Target, a NIPSNAP protein: MGRVVSVHEYELRPGVEPADFERALGDAERRGLFDLPGLSEHHFLRGLKGARRGGYAAVWIFESREAWEKLWGPPGAPLPPSHYPPKWQVWENEILAPMLSQDPDTIRFTSYEEVRH

Starting design, an 82-residue minibinder: MTEEEEAEEQYEVLVVIYEKTLRSFEETLRRYREAKASGASREVVERLRDDLEHAARQLERQARFIADAARRLREARERAAQ

The two are predicted to dock like this:
């Protein structure tokens, strides 16, 4: 079945060092914050080239459209952020919020459905 | 878990996050006061003001999430009592 891939692009606040952000990513991993139903993989990335060079991003891979919608709501009727899973609340509001220049629930993101052939 | 137990967990997590954000705000305020008292540069003082404003905005957001979670917990308790 087709998977869903979400790409989140992060902008760090002035004064947040790359090493501090990367440490926070590791802390989030160790705390199991990404153990969510239907979230099968994730990848934290640093831009090598182009407009996002040096910038951070995350790729979130969900096993199906159905699993993705159960967590976040359908594309036309997203769940409010206060409804997100507790682990995701910690990730966004305890970890990301102090480090990002924008609110975590307003980060630029795009969700893609996998094209099968 | 029951609906009520899930709503209670959500509420408690948001409260803990709020408490941590409040602590960070208070620490930044202390640094801001010290910087002004010691005659720190404009750049340092302005940076600390920006940090305070950021933390204040996060507290406002998180308070709204807590209010929503409290309403959901109350509703779940009402349904469980029926």

The site comprises a mostly helical stretch of the target, from Pro81 to Pro98, and loops bearing Arg13, Asp103 and Asp105. The binder's first helix lies along target Pro86, Gln89, Val90 and Glu94. Its second helix forms salt bridges with the charged loop residues and extends to target Pro81, Ser82 and His83. All structures and changes in binding described here are computed, not measured. Each variant is made from, and compared with, the best design so far, termed the incumbent.

Variant 1 combines Glu9His, Arg47Glu and Gln58Lys, and is predicted to be a large loss for binding. In the starting design, binder Glu9 rests against target Pro86, Arg47 grazes target Pro14 and Gly15, and Gln58 lies on target Ala97 while hydrogen bonding to Asp103. The variant cannot be placed reliably on the target, so its new contacts are unknown and no single substitution can be blamed.

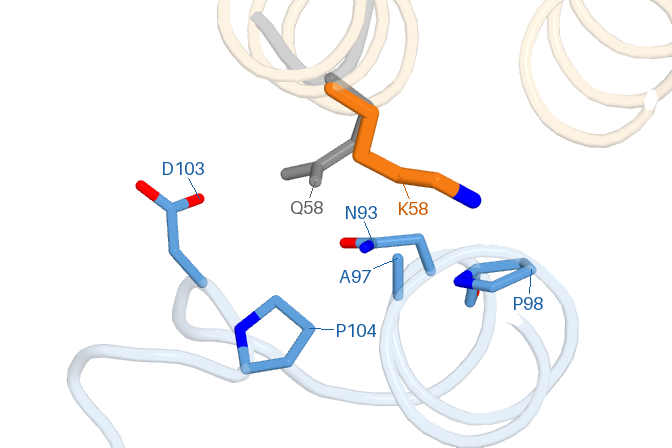
Gln58Lys is laid onto the earlier pose near target Ala97 and Asp103, with the old side chain gray, the new one orange and target residues blue. Dashes in these pictures mark polar contacts in a single prediction; the text follows the consensus of the predictions, so the two can differ.

Judged against the incumbent, Glu9Lys alone (variant 2) confers greatly diminished predicted binding. No dependable pose emerges. The substitution reverses a first-helix charge beside target Pro86, which suggests that charge matters here, although contact with an uncharged proline does not explain why. The starting design is retained.

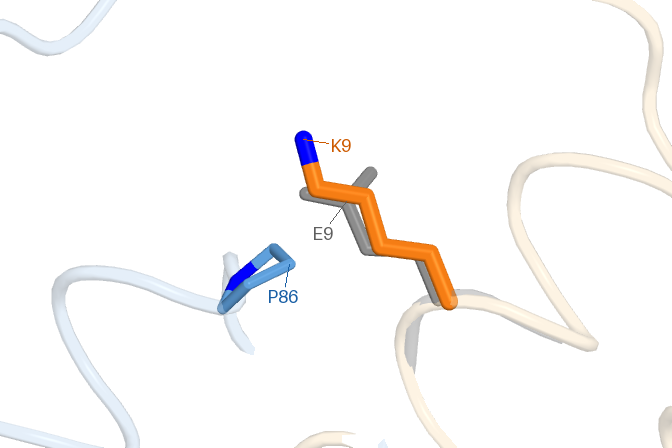
Glu9Lys is overlaid on the earlier pose beside target Pro86.

The binder with Ser24Arg and Arg72His (variant 3) is predicted to outbind the incumbent. Binder Ser24 has no stable partner, whereas the longer Arg24 reaches from the first helix to target Pro98. On the second helix, His72 keeps the contact with target His83 and adds a hydrogen bond to it. Elsewhere, binder Val13 gains target Gln89, Leu14 gains target Ser82 as Asp68 leaves it, and Gln10 loses its bond to the backbone of target Tyr84. Either substitution could supply the benefit, and both are carried forward.

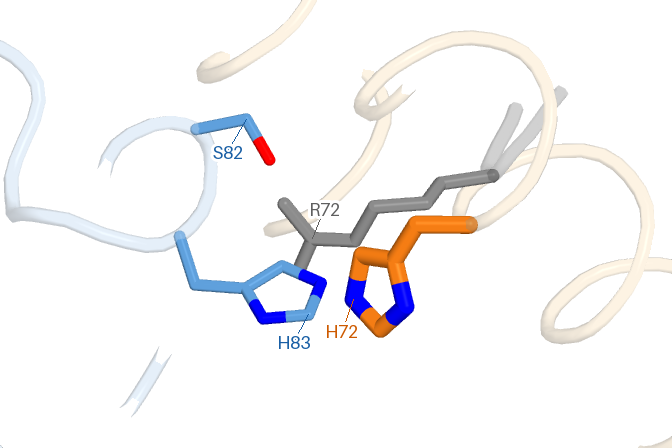
Arg72His is shown with target Ser82 and His83.

With Glu8Lys, Gln10Val and Phe25Tyr, variant 4 is expected to bind the target more tightly. Of these first-helix positions, only 10 engages the target steadily. Gln10, which in the incumbent touches target His83 and hydrogen bonds to its backbone, gives way to a valine seated against target Pro86. A compact nonpolar group plausibly suits the proline ring, although its effect is not isolated. Binder Val13 loses target Pro86 and Gln89, and Leu14 loses target Ser82. All three substitutions enter the incumbent.

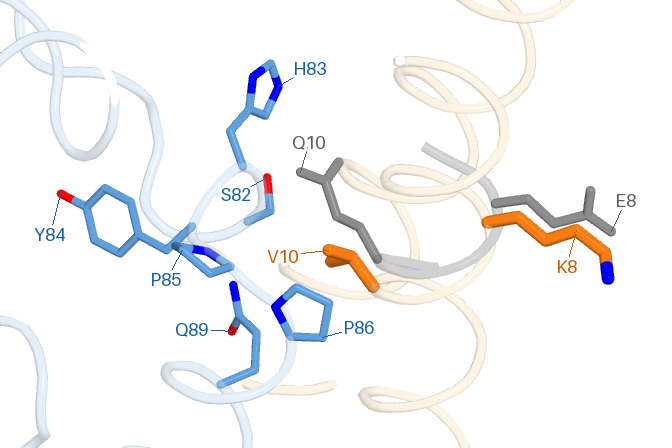
Gln10Val and Glu8Lys are shown with target Ser82 through Pro86 and Gln89.

Val10Met, Ile17Val and Arg24Trp (variant 5) amount to a large loss in modelled binding. Binder Met10 still meets target Pro86, and Trp24 still meets target Pro98. The shorter Val17 keeps target Val90, Asn93 and Glu94 but no longer reaches Gln89, and binder His72 slips off target His83. Poorer filling at 17, extra bulk at 10 or the lost charge at 24 could each contribute, and none of the substitutions is kept.

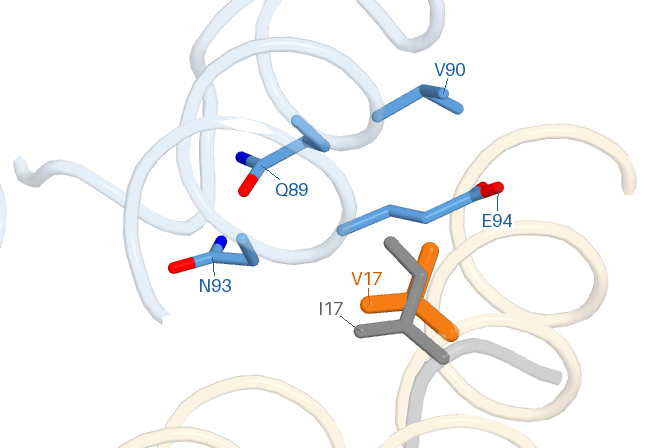
Ile17Val is shown among target Gln89, Val90, Asn93 and Glu94.

Relative to the incumbent, Glu6Leu, Glu9Phe and Ile17Lys (variant 6) confer much weaker computed binding. The variant has no trustworthy pose. It removes acidic side chains near target Pro85 and Pro86 and puts a charge where binder Ile17 covers target Val90. Partly burying a lysine is probably costly, but that cost cannot be separated from the other changes.

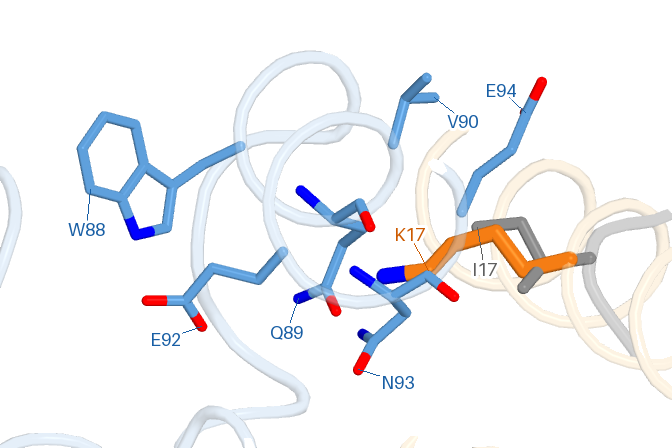
Ile17Lys is superimposed on the earlier pose near target Gln89, Val90, Asn93 and Glu94.

The binder carrying Arg61Tyr and His72Asn (variant 7) is predicted to underperform the incumbent. Binder Arg61 hydrogen bonds to target Asn93 and forms a salt bridge with Asp105. Tyrosine lies along target Asp103, Pro104 and Asp105 and hydrogen bonds to Asp103, but offers this acidic loop no countercharge. Binder Asn72 preserves contact with target His83, so the lost arginine interactions are the more apparent explanation, though an unproven one.

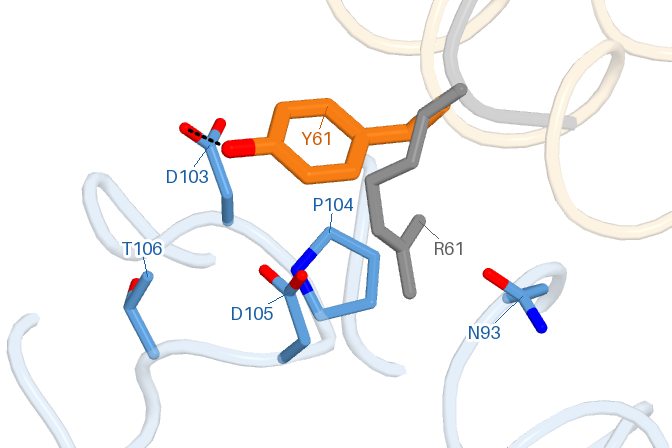
Arg61Tyr is shown beside target Asn93 and Asp103 through Thr106.

With Asp51Ala and His72Met, variant 8 is expected to bind more loosely. Alanine removes the salt bridge from the second helix to target Arg13 and only brushes that residue, while binder Met72 stays against target His83. The missing charge pair is a likely cause, but the methionine may share responsibility. Variant 4 remains the incumbent.

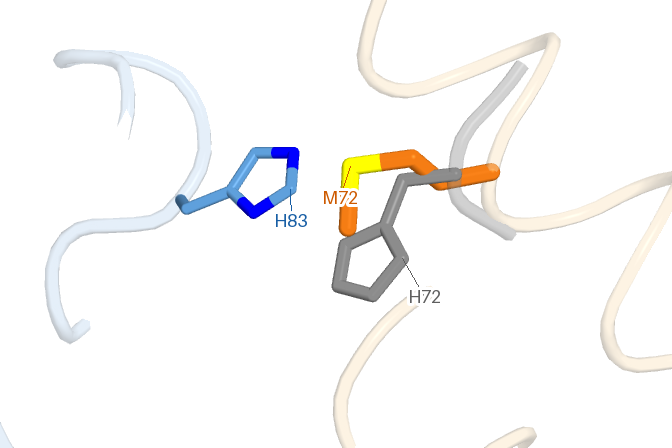
His72Met is shown against target His83.

Glu26Arg, Phe65Tyr and His72Arg (variant 9) are, taken together, about neutral for predicted binding. Binder position 26 has no steady partner before or after. Tyr65 retains target Pro81 and exchanges target Ser82 for Asn93, while binder Arg72 remains on target His83. The salt bridge from binder Arg61 to target Asp105 disappears, so it is either dispensable here or offset by another change. The variant is not adopted.

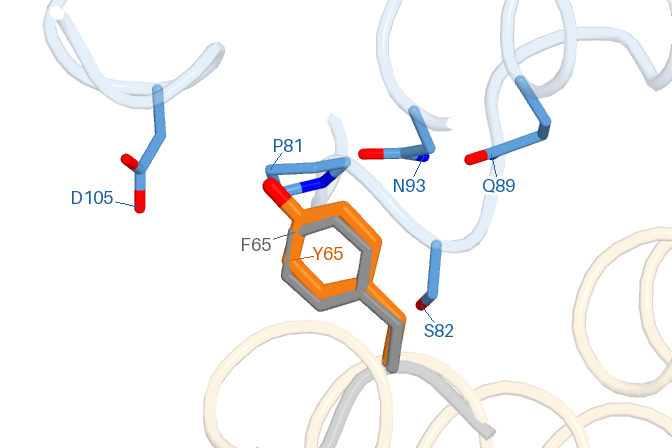
Phe65Tyr is shown with target Pro81, Ser82 and Asn93.

Compared with the incumbent, Glu6Trp (variant 10) confers essentially no change in computed binding. Glu6, early in the first helix, only skims target Pro85 and Pro86. Tryptophan lies against both and hydrogen bonds to the backbone of target His83. These added contacts at the rim bring no evident benefit, and Glu6 stays.

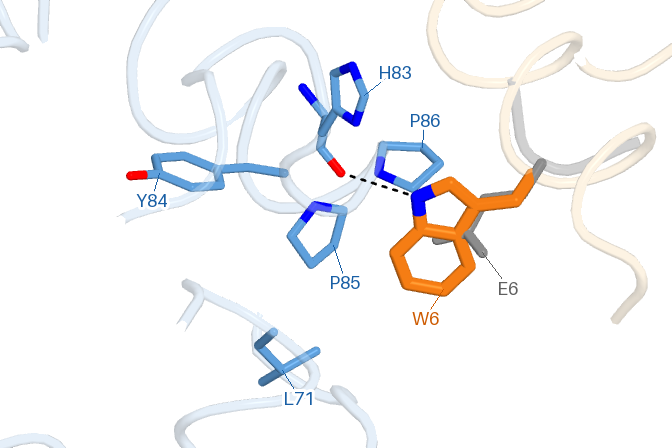
Glu6Trp is shown near target His83, Pro85 and Pro86.

The binder with Val10Tyr, Leu14Val and His72Arg (variant 11) falls far short of the incumbent in predicted binding. Tyr10 leaves target Pro86 for Ser82 and Gln89, and the shortened binder Val14 loses its hold on target Gln89. Binder Tyr10, Arg72 and Asp68 all hydrogen bond to target Ser82, but Ile17 parts from target Glu94 and Arg61 from target Asp103. The new polar bonds apparently fail to repay the lost packing.

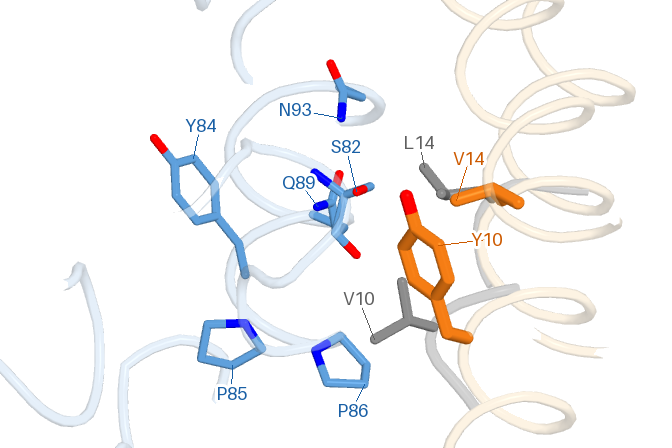
Val10Tyr and Leu14Val are shown with target Ser82, Pro86 and Gln89.

With Phe65Leu alone, variant 12 is modelled as binding more tightly. Leucine on the second helix touches target Pro81 and Ser82, just as phenylalanine does. The gain belongs to this substitution, yet the contacts do not explain it; a smaller aliphatic side chain may simply settle more easily than a rigid ring. This variant becomes the incumbent.

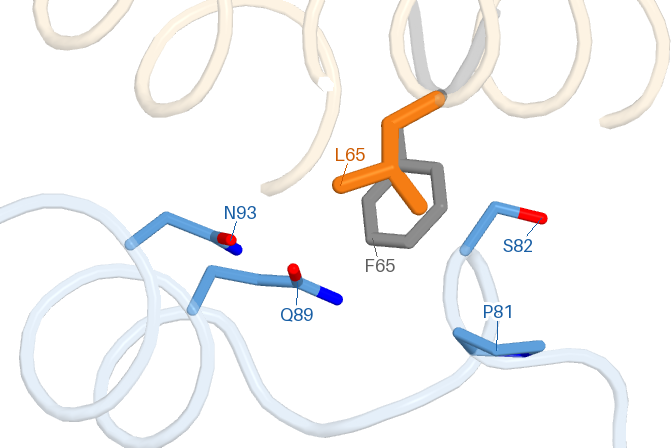
Phe65Leu is shown with target Pro81, Ser82, Gln89 and Asn93.

Lys20Ile, Arg24Gln and Arg57Asp (variant 13) represent a severe predicted loss for binding. In the incumbent, binder Lys20 pairs with target Glu94, despite the like charge of target Arg31 nearby, while Arg24 lies on target Pro98 and Arg57 pairs with target Asp103. The variant removes all these positive charges from the binder and places an acid opposite the target aspartate. Electrostatic mismatch is a reasonable inference, although no reliable pose is available to support it.

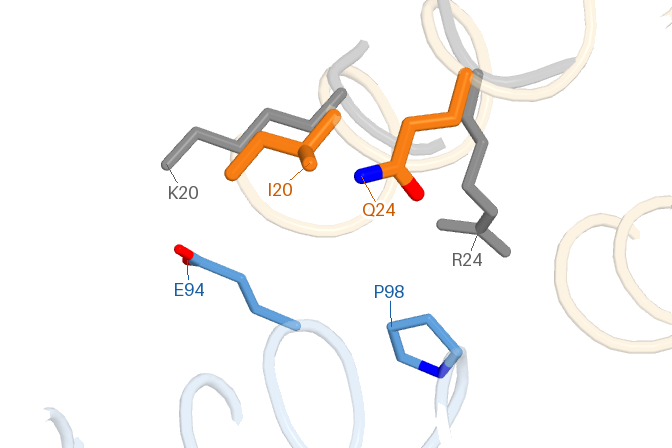
Lys20Ile and Arg24Gln are laid onto the earlier pose by target Glu94 and Pro98.

Set against the incumbent, Lys20Tyr, Arg57Asn and Gln58Tyr (variant 14) confer sharply reduced modelled binding. Binder Tyr20 touches target Glu94 without a salt bridge, and Asn57 no longer reaches target Asp103. Binder Tyr58 stays on target Ala97 but trades the hydrogen bond to Asp103 for one to the Asn93 backbone. The shared theme, and a probable cause, is that acidic target residues lose their partners.

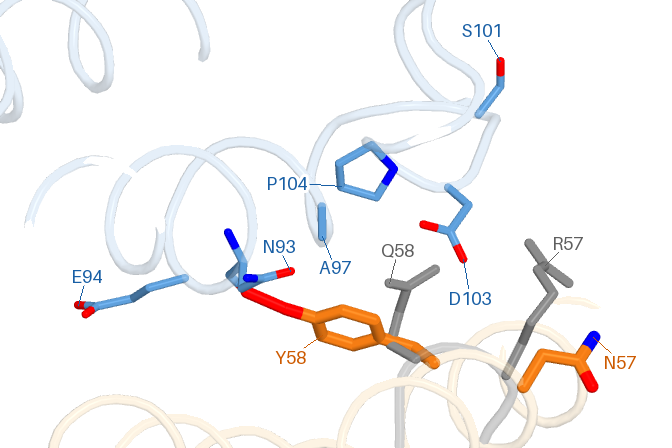
Gln58Tyr and Arg57Asn are shown with target Asn93, Ala97 and Asp103.

The binder bearing Glu9Leu, Arg57His and Arg61Gln (variant 15) is predicted to trail the incumbent by a wide margin. None of the new side chains holds a steady contact, whereas their predecessors engage target Pro86, Asn93 and the acidic loop. The binder shifts, separating its Arg24 from target Pro98 and breaking the bond from its His54 to the backbone of target Ala97. The arginines may help set the pose, although Glu9 is lost at the same time.

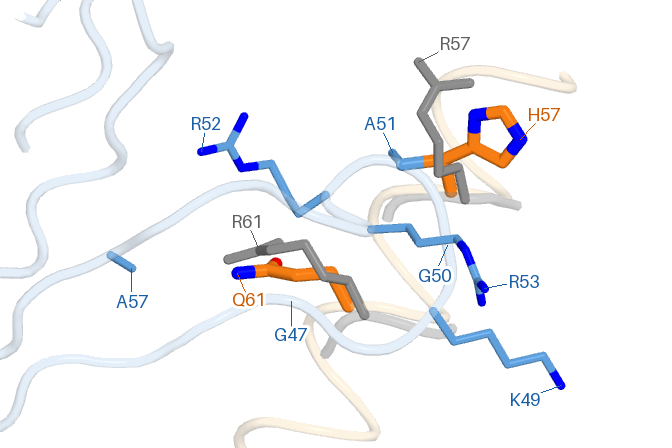
Arg61Gln and Arg57His are shown with the old binder laid onto the new pose, near target Lys49, Arg52 and Arg53.

With Ile17Arg alone, variant 16 is expected to bind far more loosely. Arginine stays against target Asn93 and Glu94 and hydrogen bonds to the Asn93 backbone, but gives up target Val90, which binder Val13 now touches. Binder Lys20 also loses its salt bridge to target Glu94. The long, charged side chain thus appears both to forfeit a nonpolar contact and to disturb a neighboring ion pair.

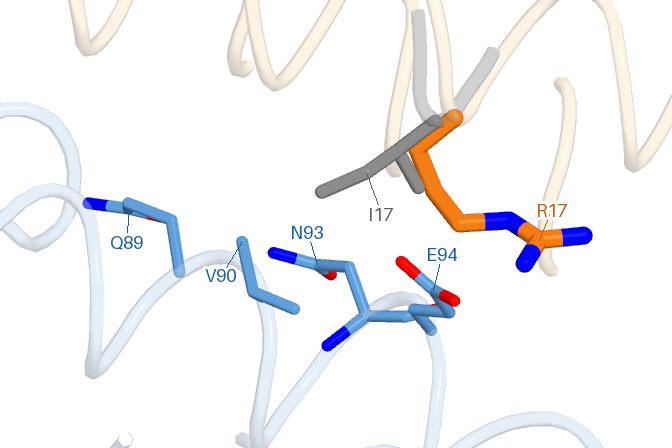
Ile17Arg is shown with target Gln89, Val90, Asn93 and Glu94.

Arg24Glu with Arg57Lys (variant 17) is a major loss for computed binding. No credible pose is obtained. The first substitution reverses the binder's charge beside target Pro98; the second keeps the charge facing target Asp103 but shortens its reach and removes the guanidinium group, which pairs well with carboxylates. Either could be responsible.

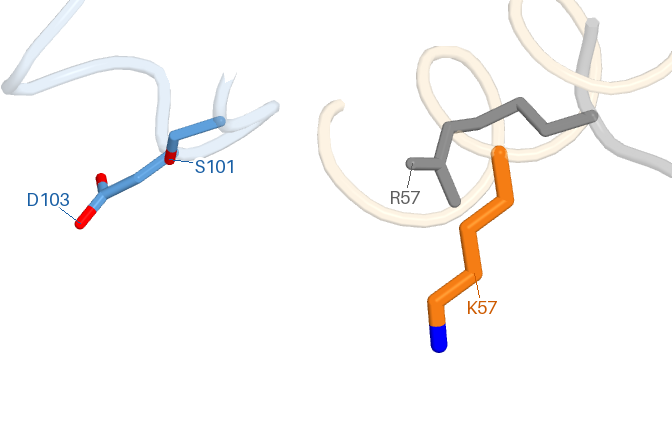
Arg57Lys is shown near target Ser101 and Asp103.

Judged against the incumbent, Glu9Asp, Ile17Val and Leu65Phe (variant 18) confer diminished predicted binding. The shorter binder Asp9 scarcely reaches target Pro86, Val17 keeps target Val90, Asn93 and Glu94, and Phe65 meets target Pro81 and Asn93 while leaving Ser82. Undoing the favorable Phe65Leu probably explains part of the decline, leaving the cost of the other two substitutions uncertain.

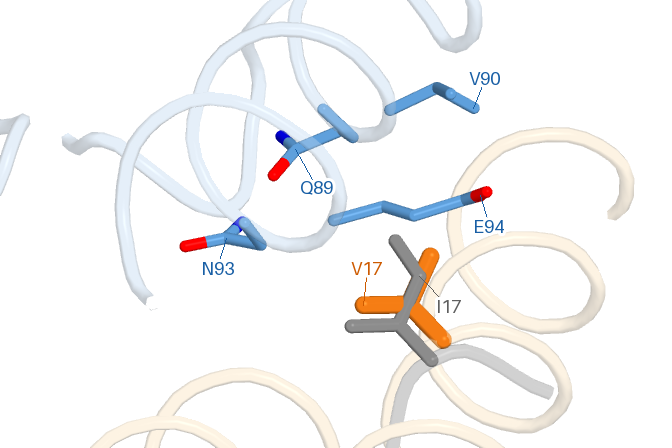
Ile17Val is shown facing target Gln89, Val90, Asn93 and Glu94.

The binder with Glu6Ala and Arg61Ala (variant 19) is predicted to underperform the incumbent badly. It cannot be positioned with confidence. Binder Glu6 makes only glancing contact with target Pro85 and Pro86 and tolerates tryptophan, whereas Arg61 spans target Asn93 and the loop from Asp103 to Asp105. Truncating the arginine is therefore the likelier cause.

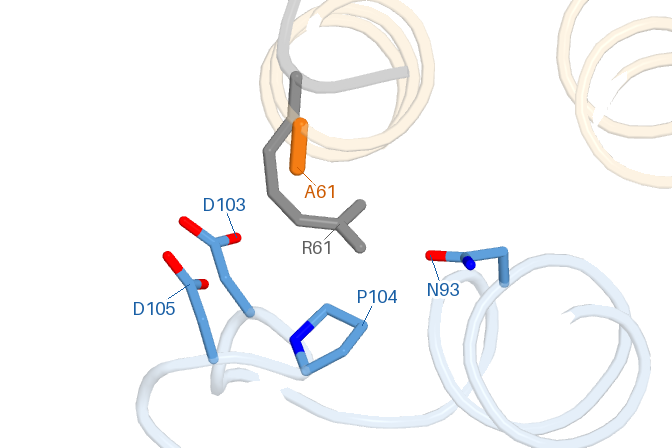
Arg61Ala is overlaid on the earlier pose with target Asn93, Asp103, Pro104 and Asp105.

The best design overall is variant 12, which carries Glu8Lys, Gln10Val, Ser24Arg, Phe25Tyr, Phe65Leu and Arg72His. It is predicted to bind far better than the starting design, and its interface is modelled with confidence.

Final design: MTEEEEAKEVYEVLVVIYEKTLRRYEETLRRYREAKASGASREVVERLRDDLEHAARQLERQARLIADAARHLREARERAAQ

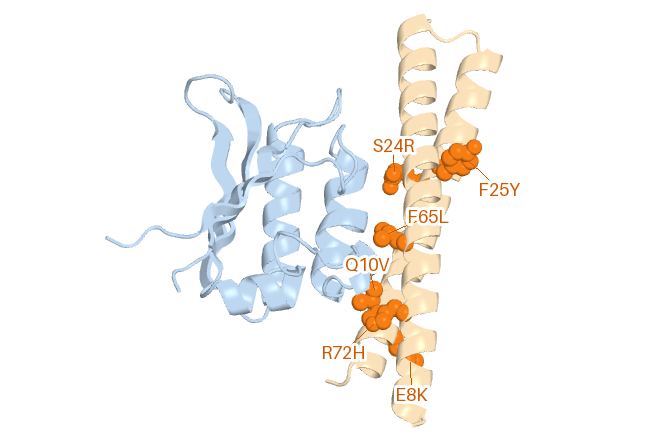
The final complex is shown with the target pale blue, the binder pale orange and side chains that differ from the start as orange spheres.

Against this target, the predictions favor modestly sized aliphatic side chains along the helical stretch: binder Val10 on target Pro86 and Gln89, Leu14 on target Gln89, Ile17 on target Val90, Asn93 and Glu94, and Leu65 on target Pro81 and Ser82. Around these they favor complementary charges, with binder Lys20 opposite target Glu94, Asp51 opposite target Arg13, and Arg57 and Arg61 opposite target Asp103 and Asp105. Binder His54, Gln58 and Gln62 add hydrogen bonds, while Glu9, Arg24 and His72 rest on target Pro86, Pro98 and His83, respectively.

Single substitutions support leucine over phenylalanine at binder position 65 and argue against lysine at 9 or arginine at 17; the other preferences are inferred from combined changes or contacts alone. The predictions also discourage stripping positive charge from binder positions 20, 24, 57 and 61, or trading snug nonpolar contact for extra hydrogen bonds.